Designing a minibinder for a DeoR-like sensor domain

The target is the C-terminal sensor domain of a DeoR-like transcriptional repressor from Rhizobiaceae: MAGLARSLINDDCVIFLDTGTTTLALARRLVGFKKLRLYTNSLRIAQAACEHFGVHVQMTPGSMRPVEQDLVGYDTISYIQQFHFDMVFMGAGAINADYGFMDYEEDEARIRQVLLKQTSHSVMLSDHSKFGKVGNVITAPFARVQTLVTDRRPPDTIARALEAEELEVIHG

The starting design is a 66-residue minibinder: SSSSSSPTVVYRYRRRKNDDGTTTLDYTVTVSRNGKRLRLARQTRSPDRRSDRYLRRLARRLLRLL

Folding the sequences together gives this model.
């Protein structure tokens, strides 16, 4: 899954990696770039990405969530809104055929909603465990996202909803 | 088994609605086994309604060539 997402990134891109386990796995695989600009709100992602030659890391401001080790809040959102990113990578807490992409925490969903406005190419990274779940916050309908990268074929109901919105699907 | 290497298949696809009401499936199927790789990229008008069935059949055919 992370390797499939890595293949979407070209040299000289400006990207945002949002906090999450799937985006952290991507950050660990960012080898071989000569020039990549990476923005993130995650300490873990920043630490992992800084290990790669050719990756320039910029962190957002904001308030630290202790367990997640990421920066959230008004200052984070205000900072993100000043940029256009070539690509934005994010995870989802749940993928639901009726509601789209969902999250359980309001702070995560809000940042993701803002990020979707700051790019023309948003990429959702979610494994099969998120299919058919229901979160607490609607992050985005399928129509707002361009690409889903996952590990397995989506269940039939979700696959039909994704195709109806012309969303690109990549899986192994 | 005489081989410990499992094949790898990667599917990339998007279904688009055409101006005439028909659909087009854009896809890339990549198969790999034992360091050998085959990649098929095509656009197919009005394929089987279920893209997964169509693409899995293609992947099986490509694997036979490896």
């Amino acid at each position: 899954m992370a390797g499939l997402a890595r293949s979407l990134i070209n040299d000289d891109c400006v990207i945002f990696l949002d906090t999450g386990t799937t985006t952290l796995a991507l950050a660990r695989r960012l080898v071989g770039f000569k020039k990549l600009r990476l923005y993130t709100n995650s300490l873990r992602i920043a630490q992992a990405a800084c290990e790669h030659f050719g990756v320039h890391v910029q962190m957002t401001p904001g308030s630290m969530r202790p367990v997640e080790q990421d920066l959230v809040g008004y200052d984070t959102i205000s900072y993100i809104q000043q940029f256009h990113f070539d690509m934005v990578f994010m995870g989802a807490g749940a993928i639901n055929a009726d509601y789209g992409f969902m999250d359980y925490e309001e702070d995560e969903a809000r940042i993701r909603q803002v990020l979707l406005k700051q790019t023309s190419h948003s990429v959702m990274l979610s494994d099969h465990s998120k299919f058919g779940k229901v979160g607490n916050v609607i992050t985005a309908p399928f129509a707002r996202v361009q690409t889903l990268v996952t590990d397995r074929r989506p269940p039939d109901t979700i696959a039909r909803a994704l195709e109806a919105e012309e969303l690109e699907v990549i899986h192994g | 088994s005489s081989s410990s290497s499992s094949p790898t298949v990667v599917y990339r696809y998007r279904r688009r609605k055409n101006d005439d009401g028909t659909t087009t499936l854009d896809y890339t199927v990549t198969v790999s086994r034992n360091g050998k790789r085959l990649r098929l990229a095509r656009q197919t008008r009005s394929p089987d309604r279920r893209s997964d069935r169509y693409l899995r059949r293609l992947a099986r055919r490509l694997l036979r060539l490896l």

The site is an acidic stretch around the target's last strand, E168 to H171. The binder's first strand lies alongside it, with backbone hydrogen bonds from Y11 to H171, Y13 to V169 and K17 to E166. Binder residues R12, R15, R50 and D52 form salt bridges with E168, E163, D156 and R153, respectively, and V10 rests against target L4. Apart from L4 and L8, the target residues named here are numbered above 150, and all the others are the binder's.

All structures and outcomes here are model predictions, not experimental results. Each variant is built from and compared with the working design, the best so far, and its replacements are kept only if it does better.

What does V9L+R49A do to the starting design?

Prediction: Predicted binding is reduced. Valine and leucine at position 9 both just graze H171 and G172, and loop position 49 has no lasting contact with either side chain. Y11 even gains contact with G172, so the contacts do not explain the decline.

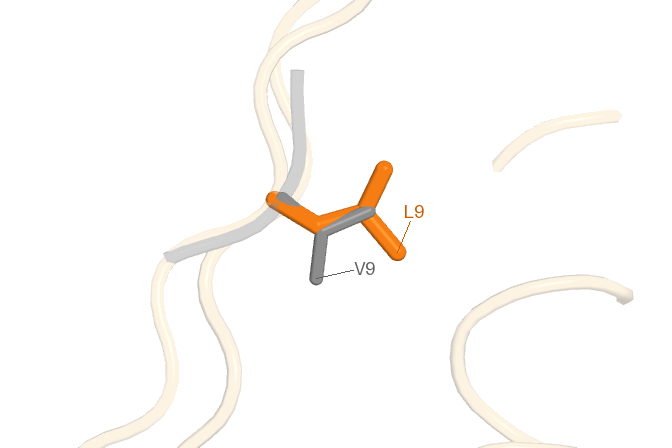
V9L, with no target residue near enough to draw; close-ups show old side chains in gray, new ones in orange and target residues in blue. Each close-up shows one of several predicted models, with close polar atoms joined by dashes; the text follows the consensus of the predictions, so the two can differ.

How does Y11F+Y13G+R15F+K17R fare?

Prediction: The combination is predicted to be very damaging, and the model cannot place the binder reliably. Glycine removes the ring that lay against V169 and H171 and tends to destabilize strands, while phenylalanine cannot keep R15's salt bridge to E163. Either could matter.

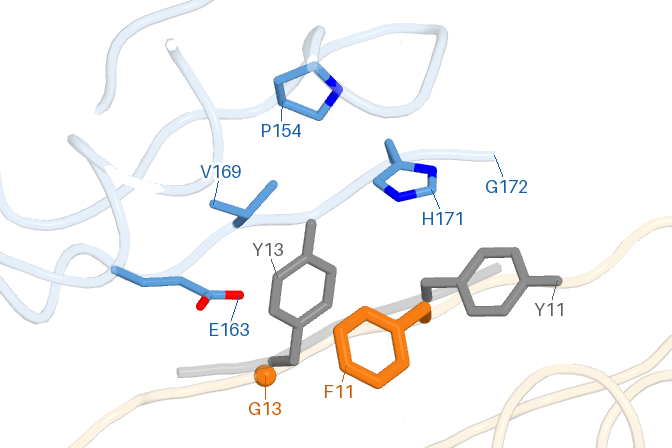
Y11F and Y13G overlaid on the earlier pose, near target E163, V169 and H171.

What about R14E+K17N?

Prediction: Predicted binding is greatly reduced, with no dependable binding arrangement. R14 lay against E166 and E168 and hydrogen-bonded to the E166 backbone. A glutamate there would plausibly be repelled by both, and K17N removes another nearby positive charge.

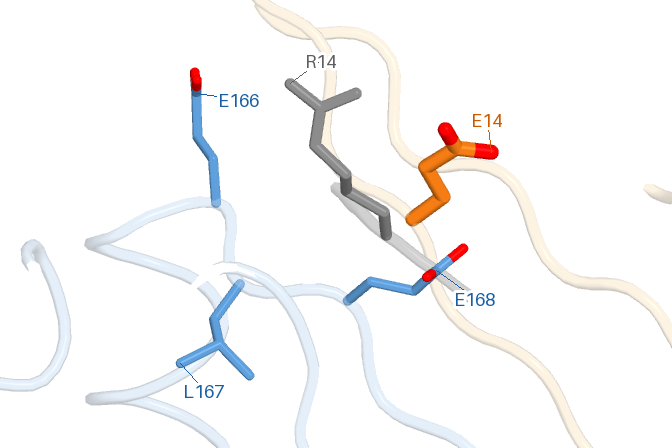
R14E overlaid on the earlier pose, beside target E166, L167 and E168.

What happens with Y13N+R14G+R16K+R50W?

Prediction: This set is predicted to be very harmful, leaving the binder's position uncertain. R16 only brushed E166, so the likelier causes are the loss of the Y13 and R14 side chains along the target strand and of R50's charge opposite D156.

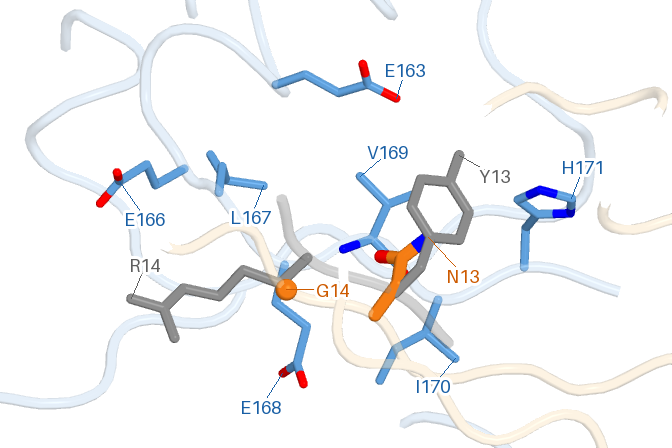
Y13N and R14G overlaid on the earlier pose, along target E166 to H171.

How does the design respond to R50L+R56M?

Prediction: Predicted binding is sharply reduced, and no convincing complex emerges even though the first strand is unedited. Leucine cannot reproduce the salt bridge from loop residue R50 to D156. That is the more direct explanation, since R56 in the binder's helix had no regular contact, but both replacements remove positive charge.

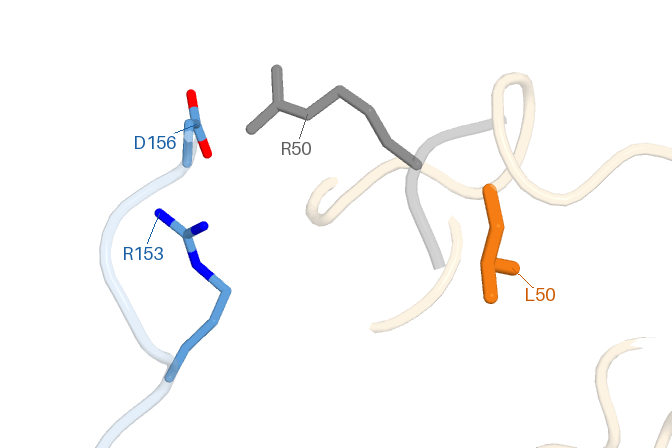
R50L overlaid on the earlier pose, near target R153 and D156.

What comes of V9L+R12K+R14Y+K17E?

Prediction: The variant is predicted to be severely damaging, with no trustworthy placement. Lysine keeps R12's charge but may not match its fit against E168 and I170. R14Y removes a positive charge beside E166 and K17E adds a negative one, probably a poor match for this acidic patch.

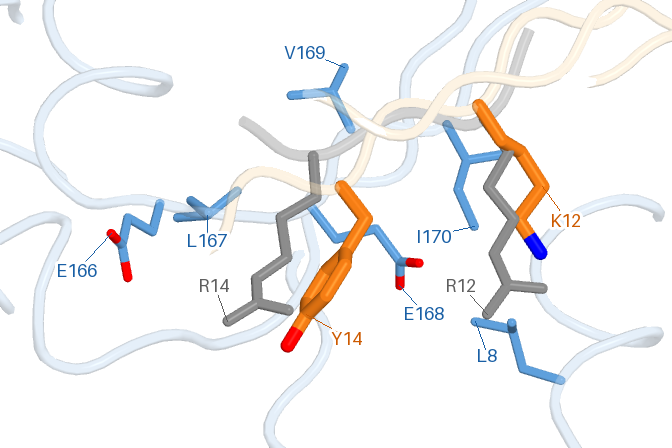
R12K and R14Y overlaid on the earlier pose, near target E166, E168 and I170.

What is the effect of R15M+T23R+A41T+S51T?

Prediction: Predicted binding is improved, and this becomes the working design. The changes center on E163. M15 gives up the salt bridge but still lies against that glutamate, and R23 on the second strand reaches its edge. In the helix, T51 hydrogen-bonds to E163, which serine only skimmed. Position 41 stays out of contact. The new hydrogen bond may help, but no replacement can be credited alone.

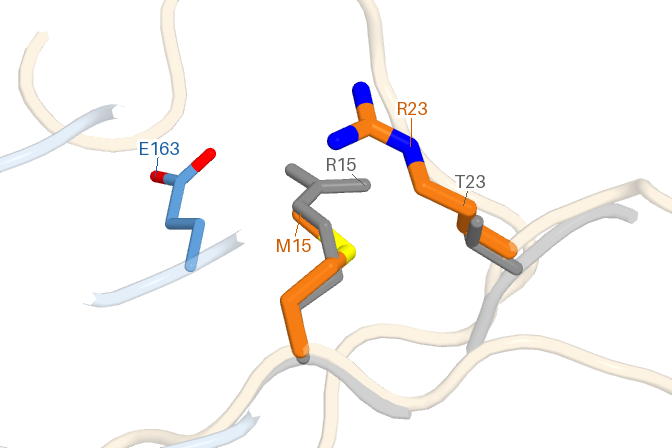
R15M and T23R beside target E163.

Where does S5A+R23T+D52A+L58R lead?

Prediction: The set is predicted to be harmful. A52 loses the aspartate's contact and salt bridge with R153, T23 no longer reaches E163, and T51's hydrogen bond disappears. Y13 gains a hydrogen bond to H171, apparently too little to compensate. Positions 5 and 58 remain away from the target.

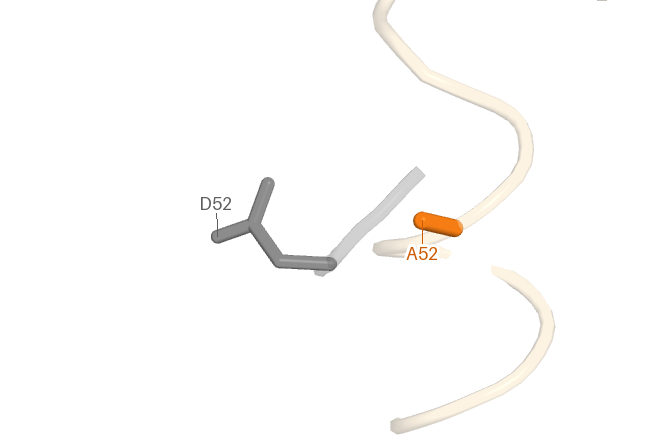
D52A with the old binder overlaid on the new pose, and no target residue near enough to draw.

How does R12S+R50M+T51I+R56F compare?

Prediction: Predicted binding is much reduced. S12 hydrogen-bonds to E168 but loses the salt bridge and the contact with I170. I51 touches E163 without a hydroxyl to offer, and M50 loses what had become a faint contact with D156. F56 removes a positive charge close to R153, but any relief seems outweighed.

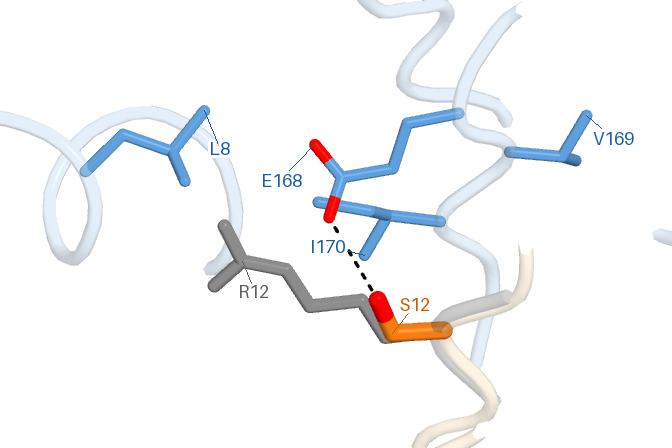
R12S near target L8, E168, V169 and I170.

What does Y11F+Y13I+R16A+R50I bring?

Prediction: It is predicted to be highly damaging, and the complex is no longer well defined. Phenylalanine and isoleucine both suit strands, but isoleucine lacks Y13's broad ring against V169 and H171. The arginines near E166 and D156 go too, so the blame cannot be divided.

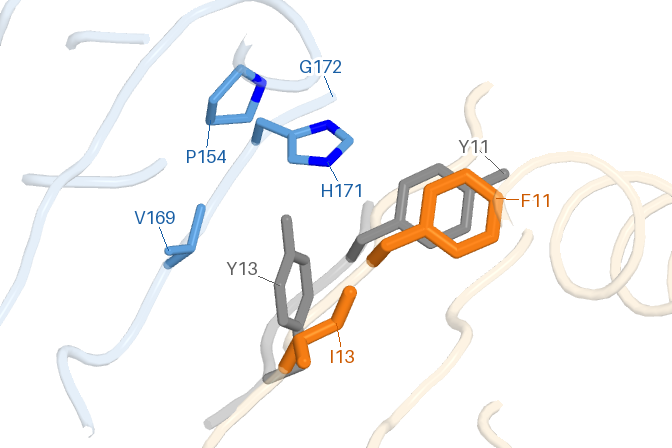
Y13I and Y11F overlaid on the earlier pose, near target P154, V169 and H171.

And Y13D+R16E?

Prediction: Predicted binding is heavily reduced, without a reliable docking position. Aspartate is short, charged and poorly suited to strands, an unlikely substitute for a ring resting on V169. E16 also puts negative charge near E166.

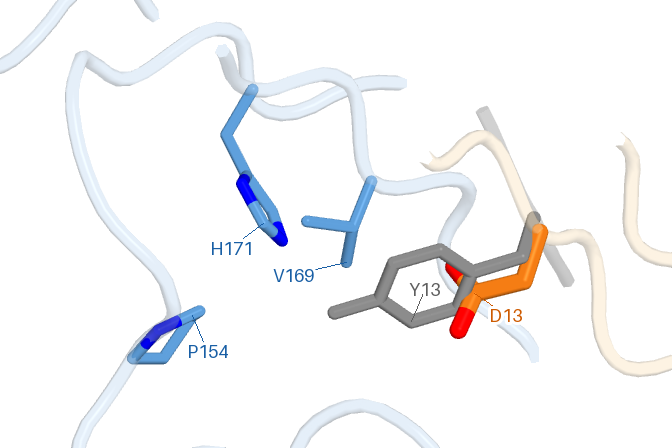
Y13D overlaid on the earlier pose, near target P154, V169 and H171.

What happens under R14E+R56E?

Prediction: The pair is predicted to be very harmful, and the model finds no clear placement. E56 could in principle complement the nearby R153, but E14 brings an acid to where arginine lay across E166, L167 and E168. R14E has now fared badly with different partners, which points toward charge repulsion there.

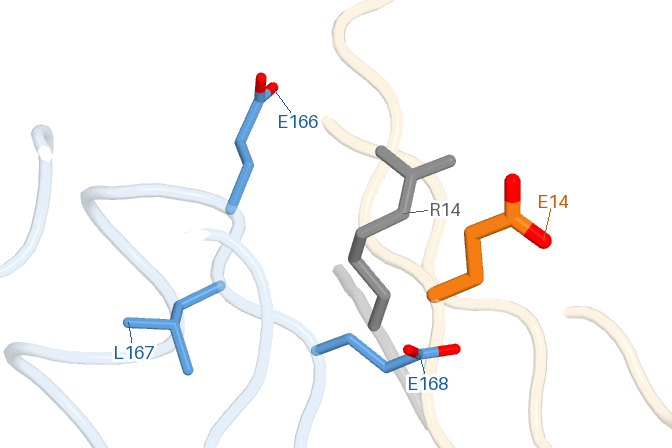
R14E overlaid on the earlier pose, facing target E166, L167 and E168.

What does M15R+K17R+R39E+D48K change?

Prediction: Predicted binding is essentially unchanged, so the working design stays. R15 restores the salt bridge to E163, and R17 keeps the same backbone bond to E166 that lysine made. Positions 39 and 48 do not engage the target. Position 15 seems to accept either long side chain, unless opposing effects cancel.

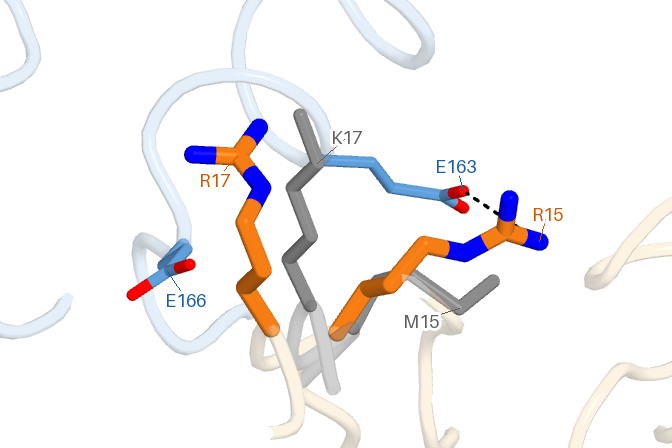
M15R and K17R near target E163 and E166.

How about V9E+Y11V+K17E+R56K?

Prediction: Together these are predicted to be strongly damaging, leaving the binding geometry in doubt. Valine offers H171 less surface than tyrosine did, E9 sits near the end of the target chain, and E17 puts an acid next to E166. R56K keeps its charge, making it a less obvious suspect.

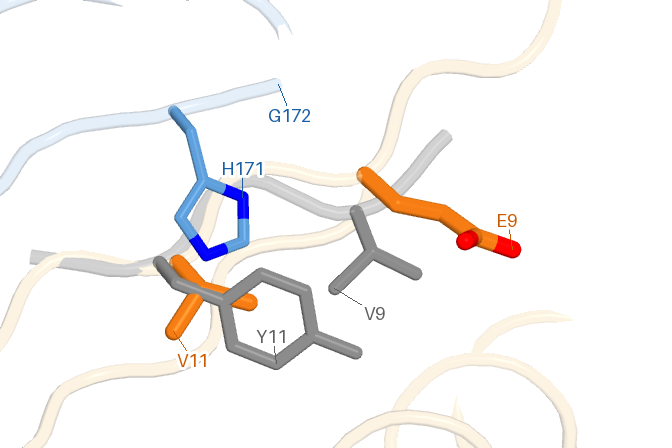
Y11V and V9E near target H171 and G172.

What follows from K17R+L40E?

Prediction: The pair is predicted to be advantageous and becomes the working design. R17 keeps the backbone bond to E166, now also lies against it in a salt bridge, and hydrogen-bonds to the A164 backbone. Y13 gains a hydrogen bond to H171, while D52 loses its salt bridge to R153 and R56 is no longer close to that arginine.

Arginine's broad, charged tip suits this acidic loop, and position 40 stays out of contact. Still, K17R made none of these extra contacts in M15R+K17R+R39E+D48K, so its apparent benefit may depend on the surrounding sequence.

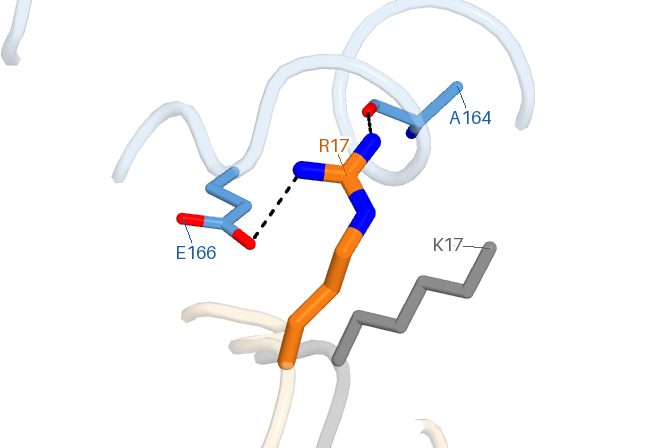
K17R beside target A164 and E166.

What does Y11E+R12Q+Y13V+R14D do?

Prediction: Predicted binding is drastically reduced, and the binder has no well-supported position. The central strand loses both rings beside H171 and both positive charges beside E168. The added acids probably make the mismatch worse.

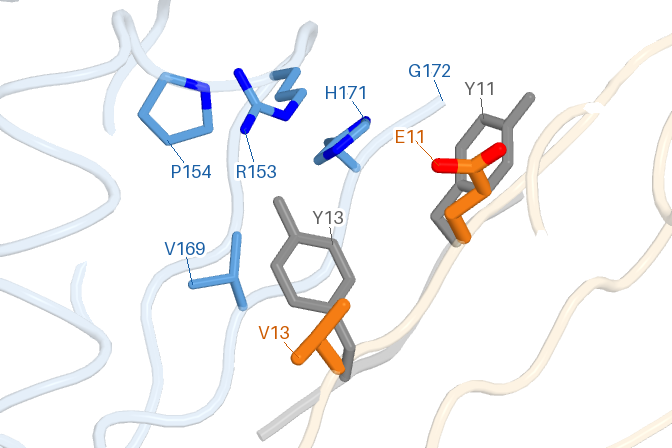
Y13V and Y11E overlaid on the earlier pose, near target V169, H171 and G172.

How does Y13H+R23E+R50L+D52N turn out?

Prediction: It is predicted to be very harmful, with the placement again unreliable. Histidine may be too small to reproduce Y13's contacts with V169 and H171. Meanwhile E23 puts an acid near E163, L50 cannot make the salt bridge R50 had regained with D156, and N52 removes the charge beside R153.

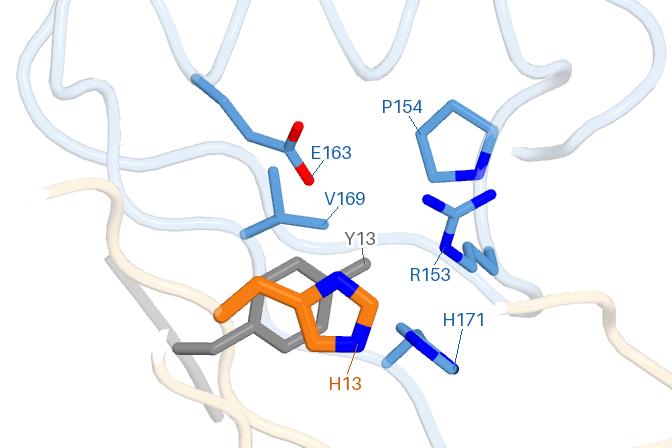
Y13H near target P154, V169 and H171.

What is the outcome of Y11I+R17M?

Prediction: Predicted binding is greatly reduced. Both positions keep their backbone bonds, and I11 still touches H171. However, M17 loses arginine's side-chain interactions with E166 and A164, and Y13 loses its contact and hydrogen bond with H171. D52 regains its salt bridge to R153 to no evident benefit. Strand pairing alone seems insufficient.

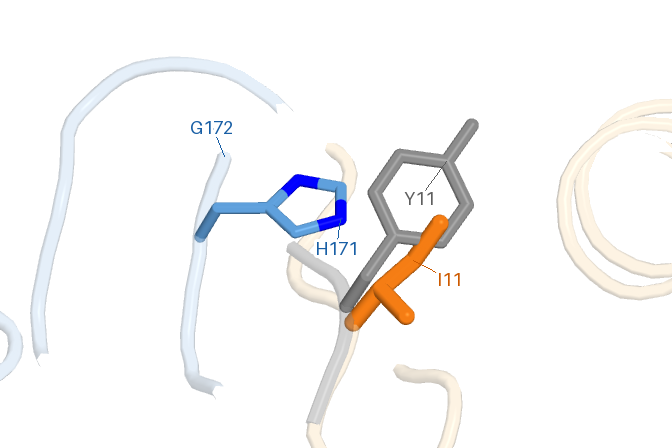
Y11I beside target H171 and G172.

The best design overall carries R15M+K17R+T23R+L40E+A41T+S51T. Its predicted binding is greatly improved over the start, and its interface is modelled with confidence: SSSSSSPTVVYRYRMRRNDDGTRTLDYTVTVSRNGKRLRETRQTRSPDRRTDRYLRRLARRLLRLL

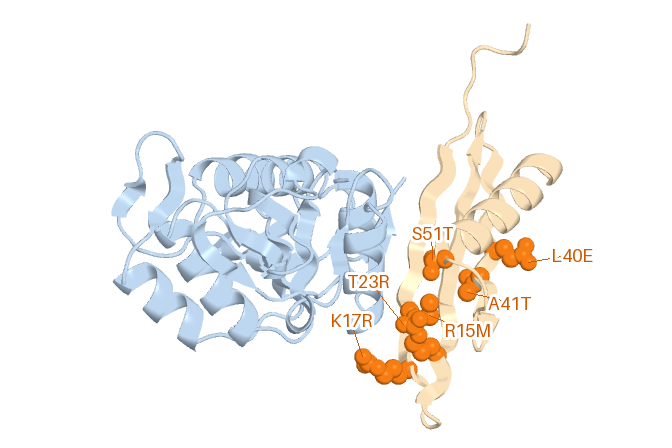
The final complex, with the target pale blue, the binder pale orange and side chains that differ from the start as orange spheres.

The predictions favor a binder strand that pairs with the target's last strand and matches it with suitable side chains. That means tyrosines at 11 and 13 against H171 and V169, arginine at 12 against E168 and I170, and arginines at 14 and 17 around E166. Beyond that strand, they favor R50 opposite D156 and a hydrogen-bonding threonine at 51 beside E163. Position 15 appears to take methionine or arginine. V10 against target L4 and D52 against R153 complete the interface, though the salt bridge from D52 seems dispensable.

The predictions disfavor acids at 14 or 17, smaller side chains in place of either tyrosine, and hydrophobic residues at 50. Because every variant combines several replacements, these preferences are inferences, and the best supported are the ones that recur: keep the aromatic rings at the end of the target strand, and meet its acidic patch with arginine.